The binder covered a largely helical surface of the type IV secretion protein Rhs from Psychrobacillus, where exposed hydrophobic side chains lay between acidic residues and adjoining loops. All structures and binding outcomes described here were computed predictions, with no experimental measurements behind them.

Target sequence: MNKLKNAIQNNTFNVDELSEIRKEMADLGITKVYDEALIKIDFGKYLRGLMGDPPSAMINPHAHHILFKKGLGQKQQELVREGQEILRRYGVDPIIGVENLVWAPNAVTGQHSLDALKEVVARLRAIEAIDGDFDDIVETLNDLGDIASTR

Starting sequence of the 91-residue minibinder: HLEGLTPEEREQVRRLEELKETVARLALSFIRLLEQAAEETDERRKREIIRNARNAAALILQTIRRYKREAARLHRRLQERIRAAIREFRQ

Folding the sequences together gives this model.
Amino acid sequence: MNKLKNAIQNNTFNVDELSEIRKEMADLGITKVYDEALIKIDFGKYLRGLMGDPPSAMINPHAHHILFKKGLGQKQQELVREGQEILRRYGVDPIIGVENLVWAPNAVTGQHSLDALKEVVARLRAIEAIDGDFDDIVETLNDLGDIASTR
Amino acid sequence: HLEGLTPEEREQVRRLEELKETVARLALSFIRLLEQAAEETDERRKREIIRNARNAAALILQTIRRYKREAARLHRRLQERIRAAIREFRQ
């Protein structure tokens, strides 16, 4: 009962359940179909249902993936894949995990830039390099989410 | 394609492909149920949607386990045939 309510509040399923499903699908070579369907979710409705409305003062808010759900072009996509692998190793689902989602205004310059992506991945690499844990990843995502929501 | 396989092996490959298609369909249904649960404001309906999503997740994992068992069976069959052919060639 409490686990189900927590999943609804933070994520529909807990991180371990989602990781197991994707890992098992990877053994069959069909994660691409699954991942492509996931990125098509209306994340505005998704985040609102799980976390509530965006801040009332935020102009034209949207649900923003702190580590992007996909990259534009080859270089961005390589960095996205690397960052997503780090998040998964630490038990954060990079697509539907609320730890990687934040309300952000649409008019923020550079929000989806290559430089922003490089910073996110560098921060995740740094935590892995010092053998950090799940709490370190979530704290870093919170910090990066604050940056994305204001800049 | 299926060239070089016995009729039984072709049928096993066909069943494996059907299982992969089933996993893909269940995965899409599961994703849709997650989206529906996030949108639902009535707590009773939300709990029902979450229950359905959990059932879909269980079916995904069950179907993948079946796929793995049948794939392993086919793999062993093919390996046995290859070894037999090598032995006959070397006689």

Two binder helices formed the starting interface. On the first, Val23, Ala27, Phe30 and Ile31 covered a hydrophobic patch that included target Leu18, Ile21, Met25, Tyr34 and Leu38. On the second, Leu61, Ile64 and Tyr67 lay along target residues 20 to 28, while Arg54 formed a salt bridge with target Glu17, and Lys68 with target Glu24 and Asp27. Each mutant was compared with the parent sequence, meaning the best design up to that point, and its substitutions were kept only if it improved on that design.

Mutant Lys20Arg/Ile31Met showed greatly diminished predicted binding. In the parent, binder Ile31 nestled among target Tyr34, Ala37, Leu38 and Ile41, whereas Lys20 only grazed target Leu28 and Ile30. The mutant could not be placed reliably. Flexible methionine may have filled the patch less well than branched isoleucine, although neither substitution was tested alone.

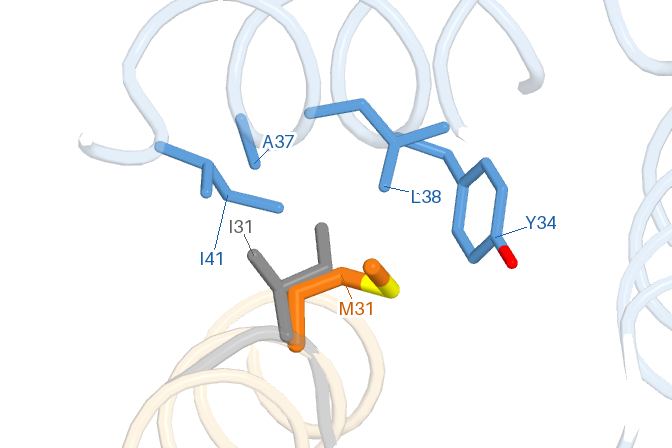
Ile31Met beside target Tyr34, Ala37, Leu38 and Ile41, with the old side chain gray, the new one orange and target residues blue. The close-ups each come from a single predicted structure, whose polar contacts are dashed; the text counts only contacts that most of the models share.

With Phe30Leu/Arg54Leu in place, the binder was predicted to underperform the parent sequence. Binder Phe30 had covered target Phe13, Leu18 and Ile21, and Arg54 had paired with target Glu17. No dependable complex emerged, plausibly because one leucine offered less surface than the ring and the other could not form a salt bridge.

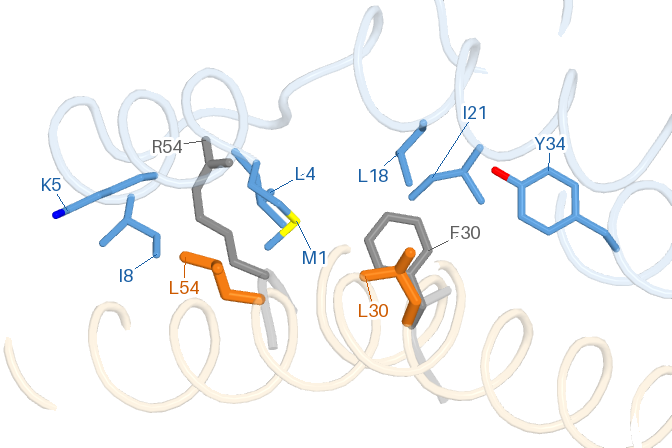
Phe30Leu/Arg54Leu with target residues including Ile8, Leu18, Ile21 and Tyr34.

Swapped into the parent sequence, Leu34Asn/Glu35Gln/Leu61Phe boosted predicted binding. Binder Asn34 stayed against target Phe13, and Phe61 against target Glu20, Ile21 and Glu24, while Gln35 lost the hydrogen bond that glutamate had made to the target Asp42 backbone. Elsewhere, binder Ala37 and Ile60 gained contact with target Thr12 and Ile21, respectively, as binder Ala53 and Arg54 left target Phe13. These mixed shifts did not single out a cause. All three substitutions were carried forward.

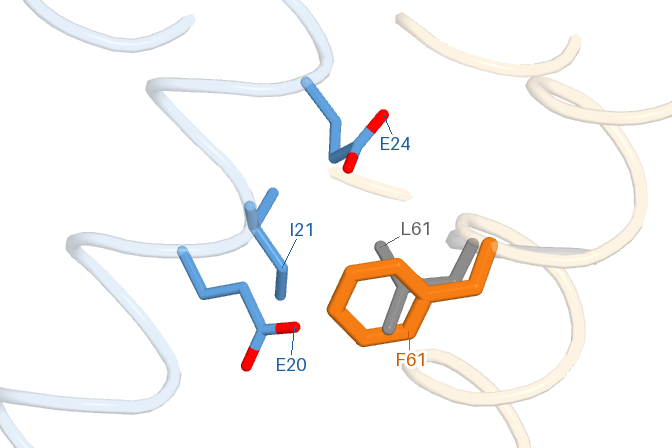
Leu61Phe beside target Glu20, Ile21 and Glu24.

Lys20Tyr/Asn34Gln made modelled binding much weaker. Binder Lys20 had rested on target Leu28, and Asn34 on target Phe13. The mutant's position was uncertain, but a rigid ring at 20 or a longer amide at 34 may have fitted these sites poorly.

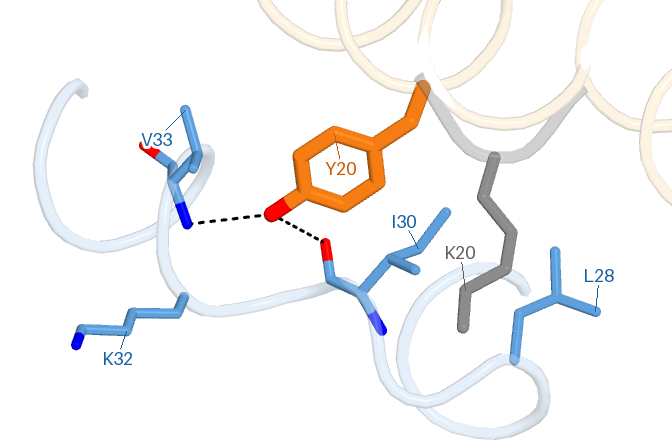
Lys20Tyr with target Leu28, Ile30, Lys32 and Val33.

The computed outcome of Ala37Ser/Phe61Gln was a strongly destabilized complex. Binder Ala37 had touched target Thr12, and Phe61 had lain across target Glu20, Ile21 and Glu24. Both replacements were more polar, and glutamine was probably a poor cover for target Ile21, though no trustworthy structure was available to check this.

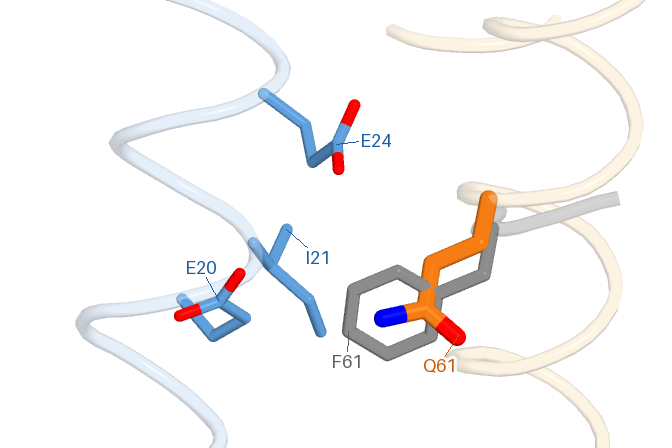
Phe61Gln with target Glu20, Ile21 and Glu24.

For Gln35Leu/Ala37Tyr, the prediction was weakened binding relative to the parent sequence. Binder Leu35 settled against target Ile41, which glutamine had only brushed, but Tyr37 lost alanine's contact with target Thr12 and found no lasting partner. The added hydrophobic contact apparently did not offset what was given up.

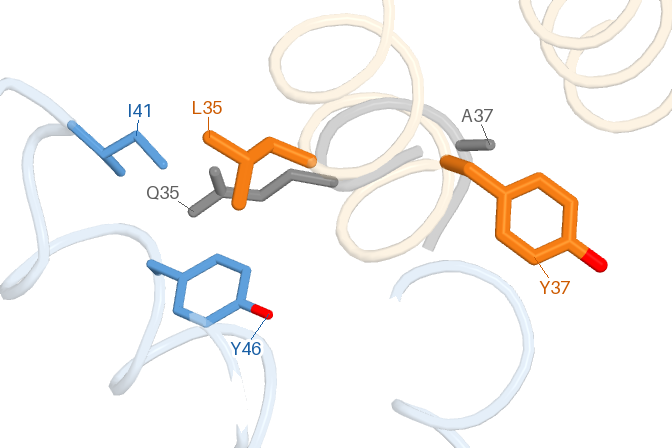
Gln35Leu/Ala37Tyr with target Ile41 and Tyr46, the parent binder superimposed on the mutant's pose.

Mutant Val23Glu/Phe61Leu/Ile64Trp had sharply diminished predicted binding. Binder Val23 had sat on target Met25 and Ile30, Ile64 on target Glu24 and Leu28, and Phe61 over target Ile21. No clear binding mode remained. A carboxylate on a nonpolar patch and an oversized indole were both plausible causes; leucine at 61 was less suspect, having been accommodated in the starting design.

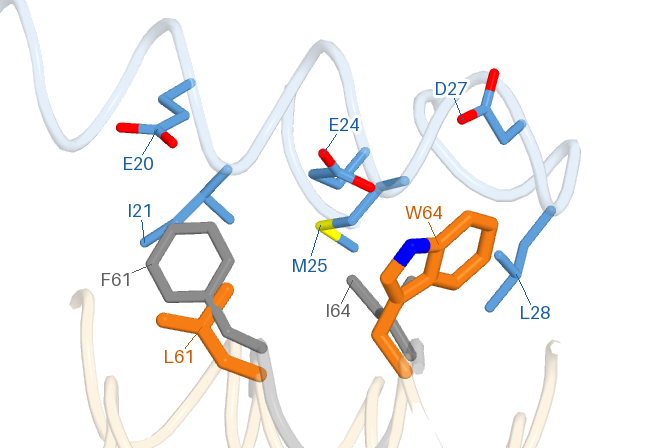
Phe61Leu/Ile64Trp overlaid on the parent's pose, with target Glu20, Ile21, Glu24, Met25, Asp27 and Leu28.

With Ala27Gln/Ile31Asn/Lys46Arg in place, the binder was expected to fall far short of the parent sequence. Binder Ala27 and Ile31 had both met target Tyr34, whereas Lys46 scarcely reached target Thr12. The complex became ill defined, probably because amides in the hydrophobic center would shed water without finding hydrogen-bond partners.

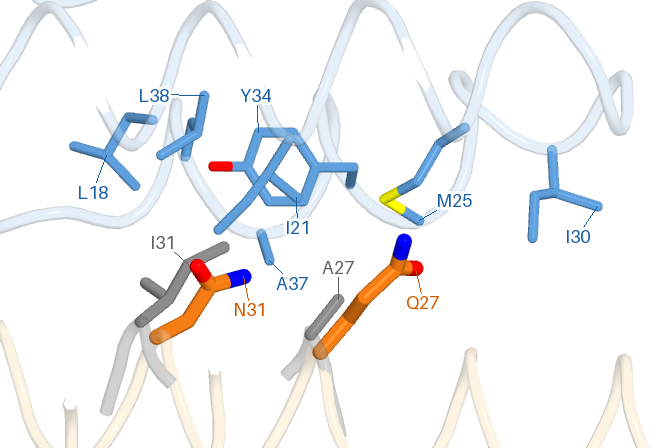
Ala27Gln/Ile31Asn overlaid on the parent's pose, with target residues including Met25, Tyr34, Ala37 and Leu38.

Introduced into the parent sequence, Asn34Phe/Ile50Val/Tyr67Gly severely impaired predicted binding. The original side chains had contacted target Phe13, Thr12 and Leu28, respectively, and the mutant could not be positioned with confidence. Glycine removed a packing side chain and tends to destabilize helices, but crowding at 34 or trimming at 50 could also have contributed.

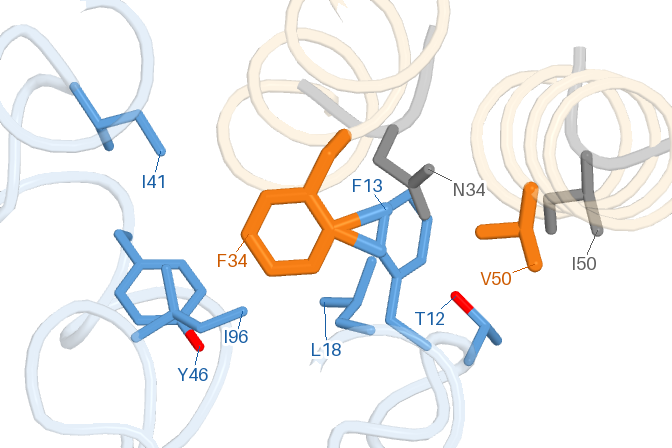
Asn34Phe/Ile50Val with target residues including Thr12, Phe13, Leu18 and Ile41.

Glu39Val/Ile60Lys made computed binding far weaker. Binder Glu39 had lain against target Lys45, and Ile60 against target Ile21. The substitutions removed a negative charge beside a lysine and put a positive one at a hydrophobic contact; either might explain why no credible complex was found.

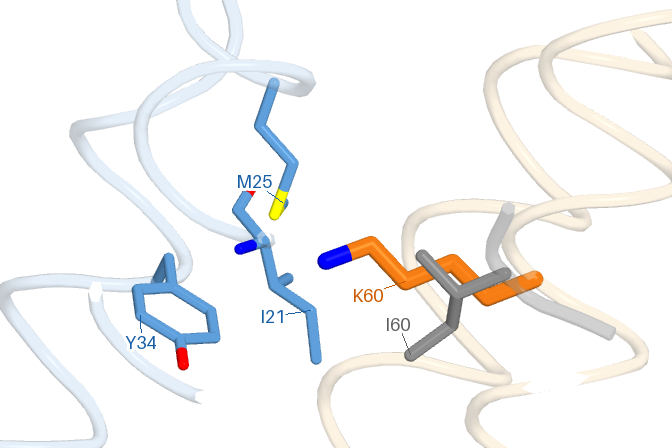
Ile60Lys overlaid on the parent's pose, with target Ile21, Met25 and Tyr34.

The predicted outcome of Ala27Ser/Leu28Arg was a large destabilization of the complex. Binder Ala27 had fitted against target Met25 and Tyr34, and binder Leu28 against target Val33 and Ala37. These largely nonpolar partners presumably offered little to a hydroxyl or guanidinium group, although the mutant's contacts could not be established.

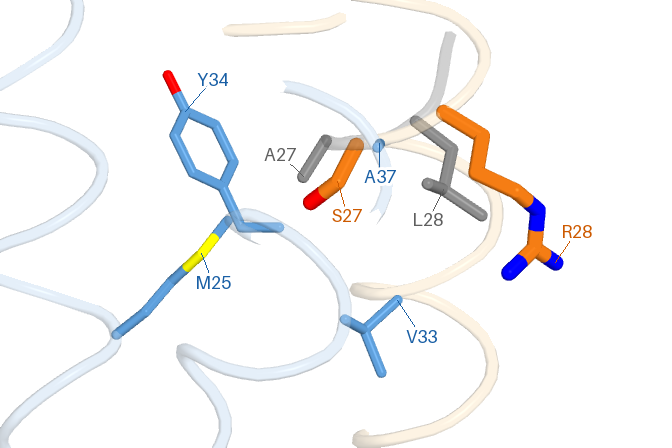
Ala27Ser/Leu28Arg with target Met25, Val33, Tyr34 and Ala37.

For Ala24Glu/Ala57Thr, the prediction was improved binding relative to the parent sequence. Both alanines had hardly reached the target, whereas binder Glu24 now leaned on target Val33, and Thr57 on target Glu17. Binder Asn34 also gained a hydrogen bond to the target Asn14 backbone. The larger side chains may have closed gaps at the edges of the interface, and both were retained.

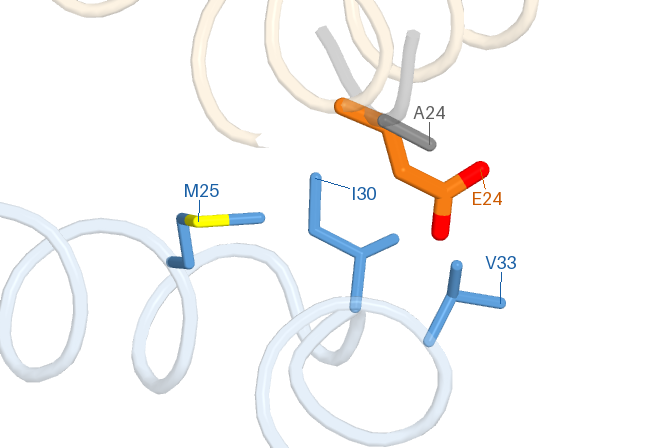
Ala24Glu with target Met25, Ile30 and Val33.

Mutant Lys46Ala/Arg73Glu showed enhanced predicted binding. Binder position 46 exchanged its contact with target Thr12 for one with target Ile8, and binder Lys68 gained packing against target Asp27. Position 73 had no persistent target partner before or after. The contacts did not clearly explain the gain, and both substitutions entered the parent sequence.

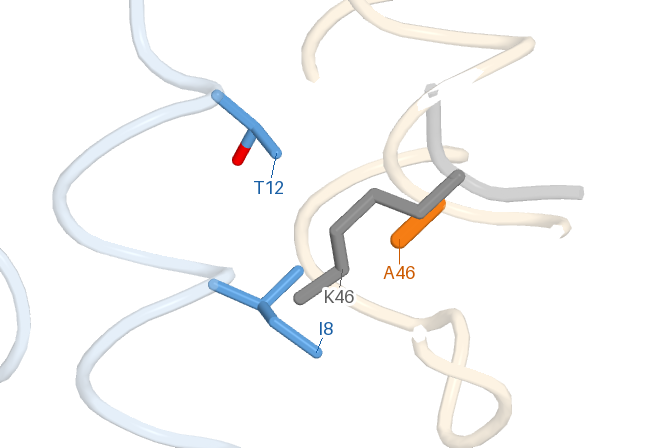
Lys46Ala with target Ile8 and Thr12.

With Glu24Phe/Ile50Ala/Phe61Leu in place, the binder was predicted to trail the parent sequence by a wide margin. In this parent, binder Glu24 only skimmed target Met25, Ile30 and Val33, Ile50 rested on target Asn11 and Thr12, and Phe61 still covered target Ile21. The mutant had no settled placement. Lost support for the target loop or excess bulk at 24 may have been responsible.

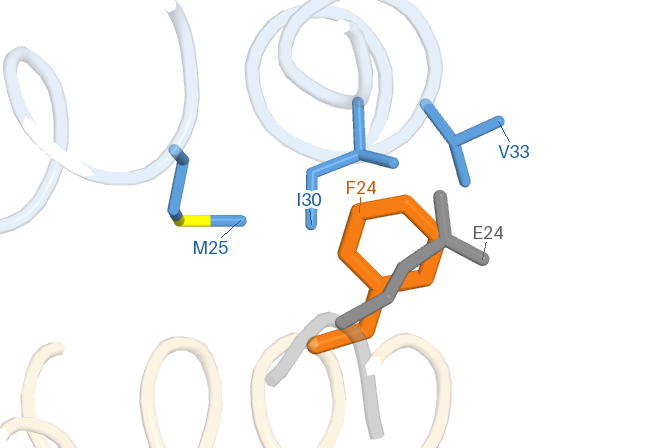
Glu24Phe with target Met25, Ile30 and Val33.

Swapped into the parent sequence, Ala53Arg/Phe61Leu strengthened modelled binding. Binder Arg53 formed a hydrogen bond to the target Thr12 backbone, whereas alanine had merely grazed target Asn14. Leu61 kept only the contact with target Glu24, while binder Asn34 and Gln35 gained packing on target Leu18 and Phe13, respectively. Arginine's reach to the loop was a likely, though not isolated, contributor, and the ring at 61 was evidently dispensable here. Both substitutions were kept.

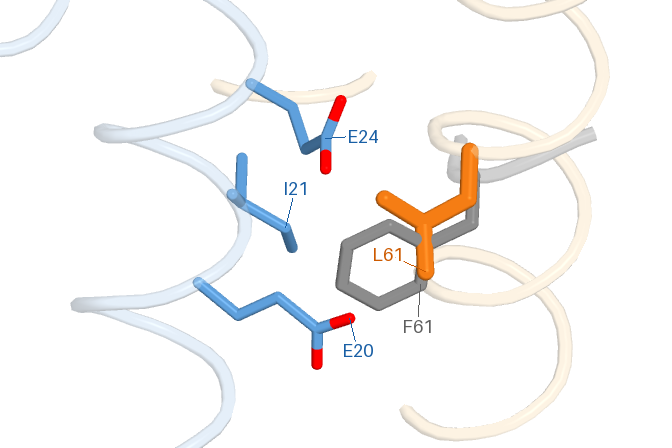
Phe61Leu with target Glu20, Ile21 and Glu24.

Gln35Arg/Tyr67Lys made predicted binding much weaker. Binder Gln35 had by now both touched target Phe13 and hydrogen-bonded to the target Asp42 backbone, while Tyr67 had covered target Leu28. No reliable arrangement resulted. Arginine may have been too long or been repelled by target Lys45, and lysine lacked tyrosine's broad packing face.

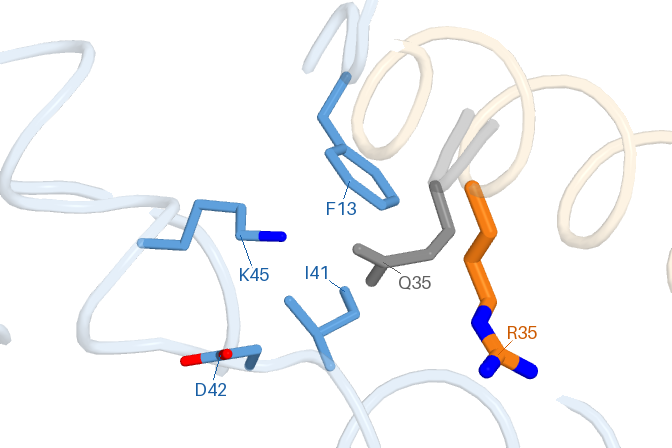
Gln35Arg with target Phe13, Ile41, Asp42 and Lys45.

The computed outcome of Glu24Ala/Asn34Leu/Gln35Glu, which restored three starting residues, was a greatly destabilized complex. Binder Leu34 still touched target Phe13 but lost target Leu18 and the hydrogen bond to the target Asn14 backbone. Binder Glu35 shifted onto target Ile41, giving up the bond to target Asp42, and Ala24 barely reached target Ile30. A new salt bridge between binder Glu39 and target Lys45 did not compensate, suggesting that the amides' backbone hydrogen bonds mattered, although position 24 may have shared responsibility.

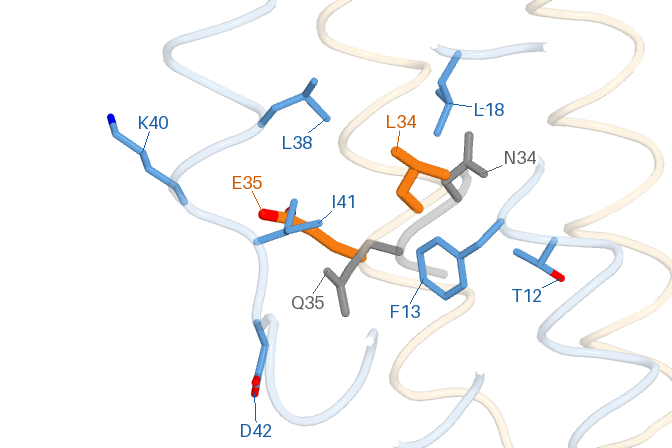
Asn34Leu/Gln35Glu with target residues including Phe13, Leu18, Ile41 and Asp42.

The best design overall was the one obtained with Ala53Arg/Phe61Leu. It had a confidently modelled interface and was predicted to bind far better than the start, from which it differed by Ala24Glu/Leu34Asn/Glu35Gln/Lys46Ala/Ala53Arg/Ala57Thr/Arg73Glu, position 61 having returned to leucine.

Final sequence: HLEGLTPEEREQVRRLEELKETVERLALSFIRLNQQAAEETDERRAREIIRNRRNATALILQTIRRYKREAAELHRRLQERIRAAIREFRQ

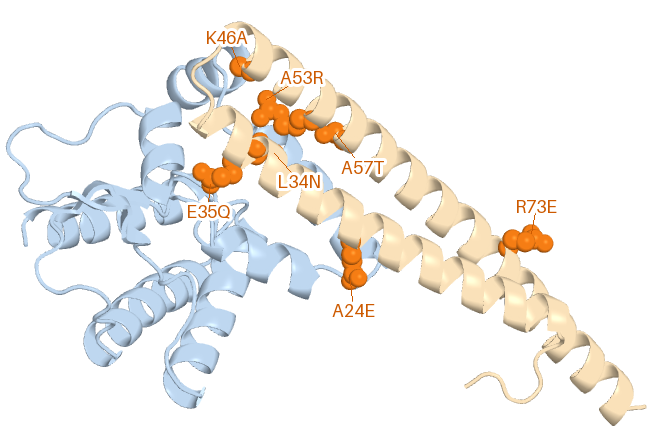
The final complex, with the target pale blue, the binder pale orange and side chains that differ from the start as orange spheres.

Because substitutions always came in groups, preferences at single positions remained inferences. The predictions favored a nonpolar center of binder Val23, a small Ala27, Leu28, an aromatic Phe30, Ile31 and Ile60 over target Leu18, Ile21, Met25, Ile30, Val33, Tyr34 and Leu38. Alongside it, they favored binder Ile64 and Tyr67 on target Leu28, accepted leucine or phenylalanine at 61, and retained binder Lys68 beside target Glu24 and Asp27. Around this center, they favored polar side chains of suitable reach: binder Asn34, Gln35 and Arg53 hydrogen-bonded to the backbone of target Asn14, Asp42 and Thr12, respectively, and Thr57 to target Glu17. The predictions disfavored mutants that put polar or charged groups in the center, replaced the amides at binder 34 and 35, added large rings at 20, 24, 37 or 64, or cut back the side chains at 50 and 67.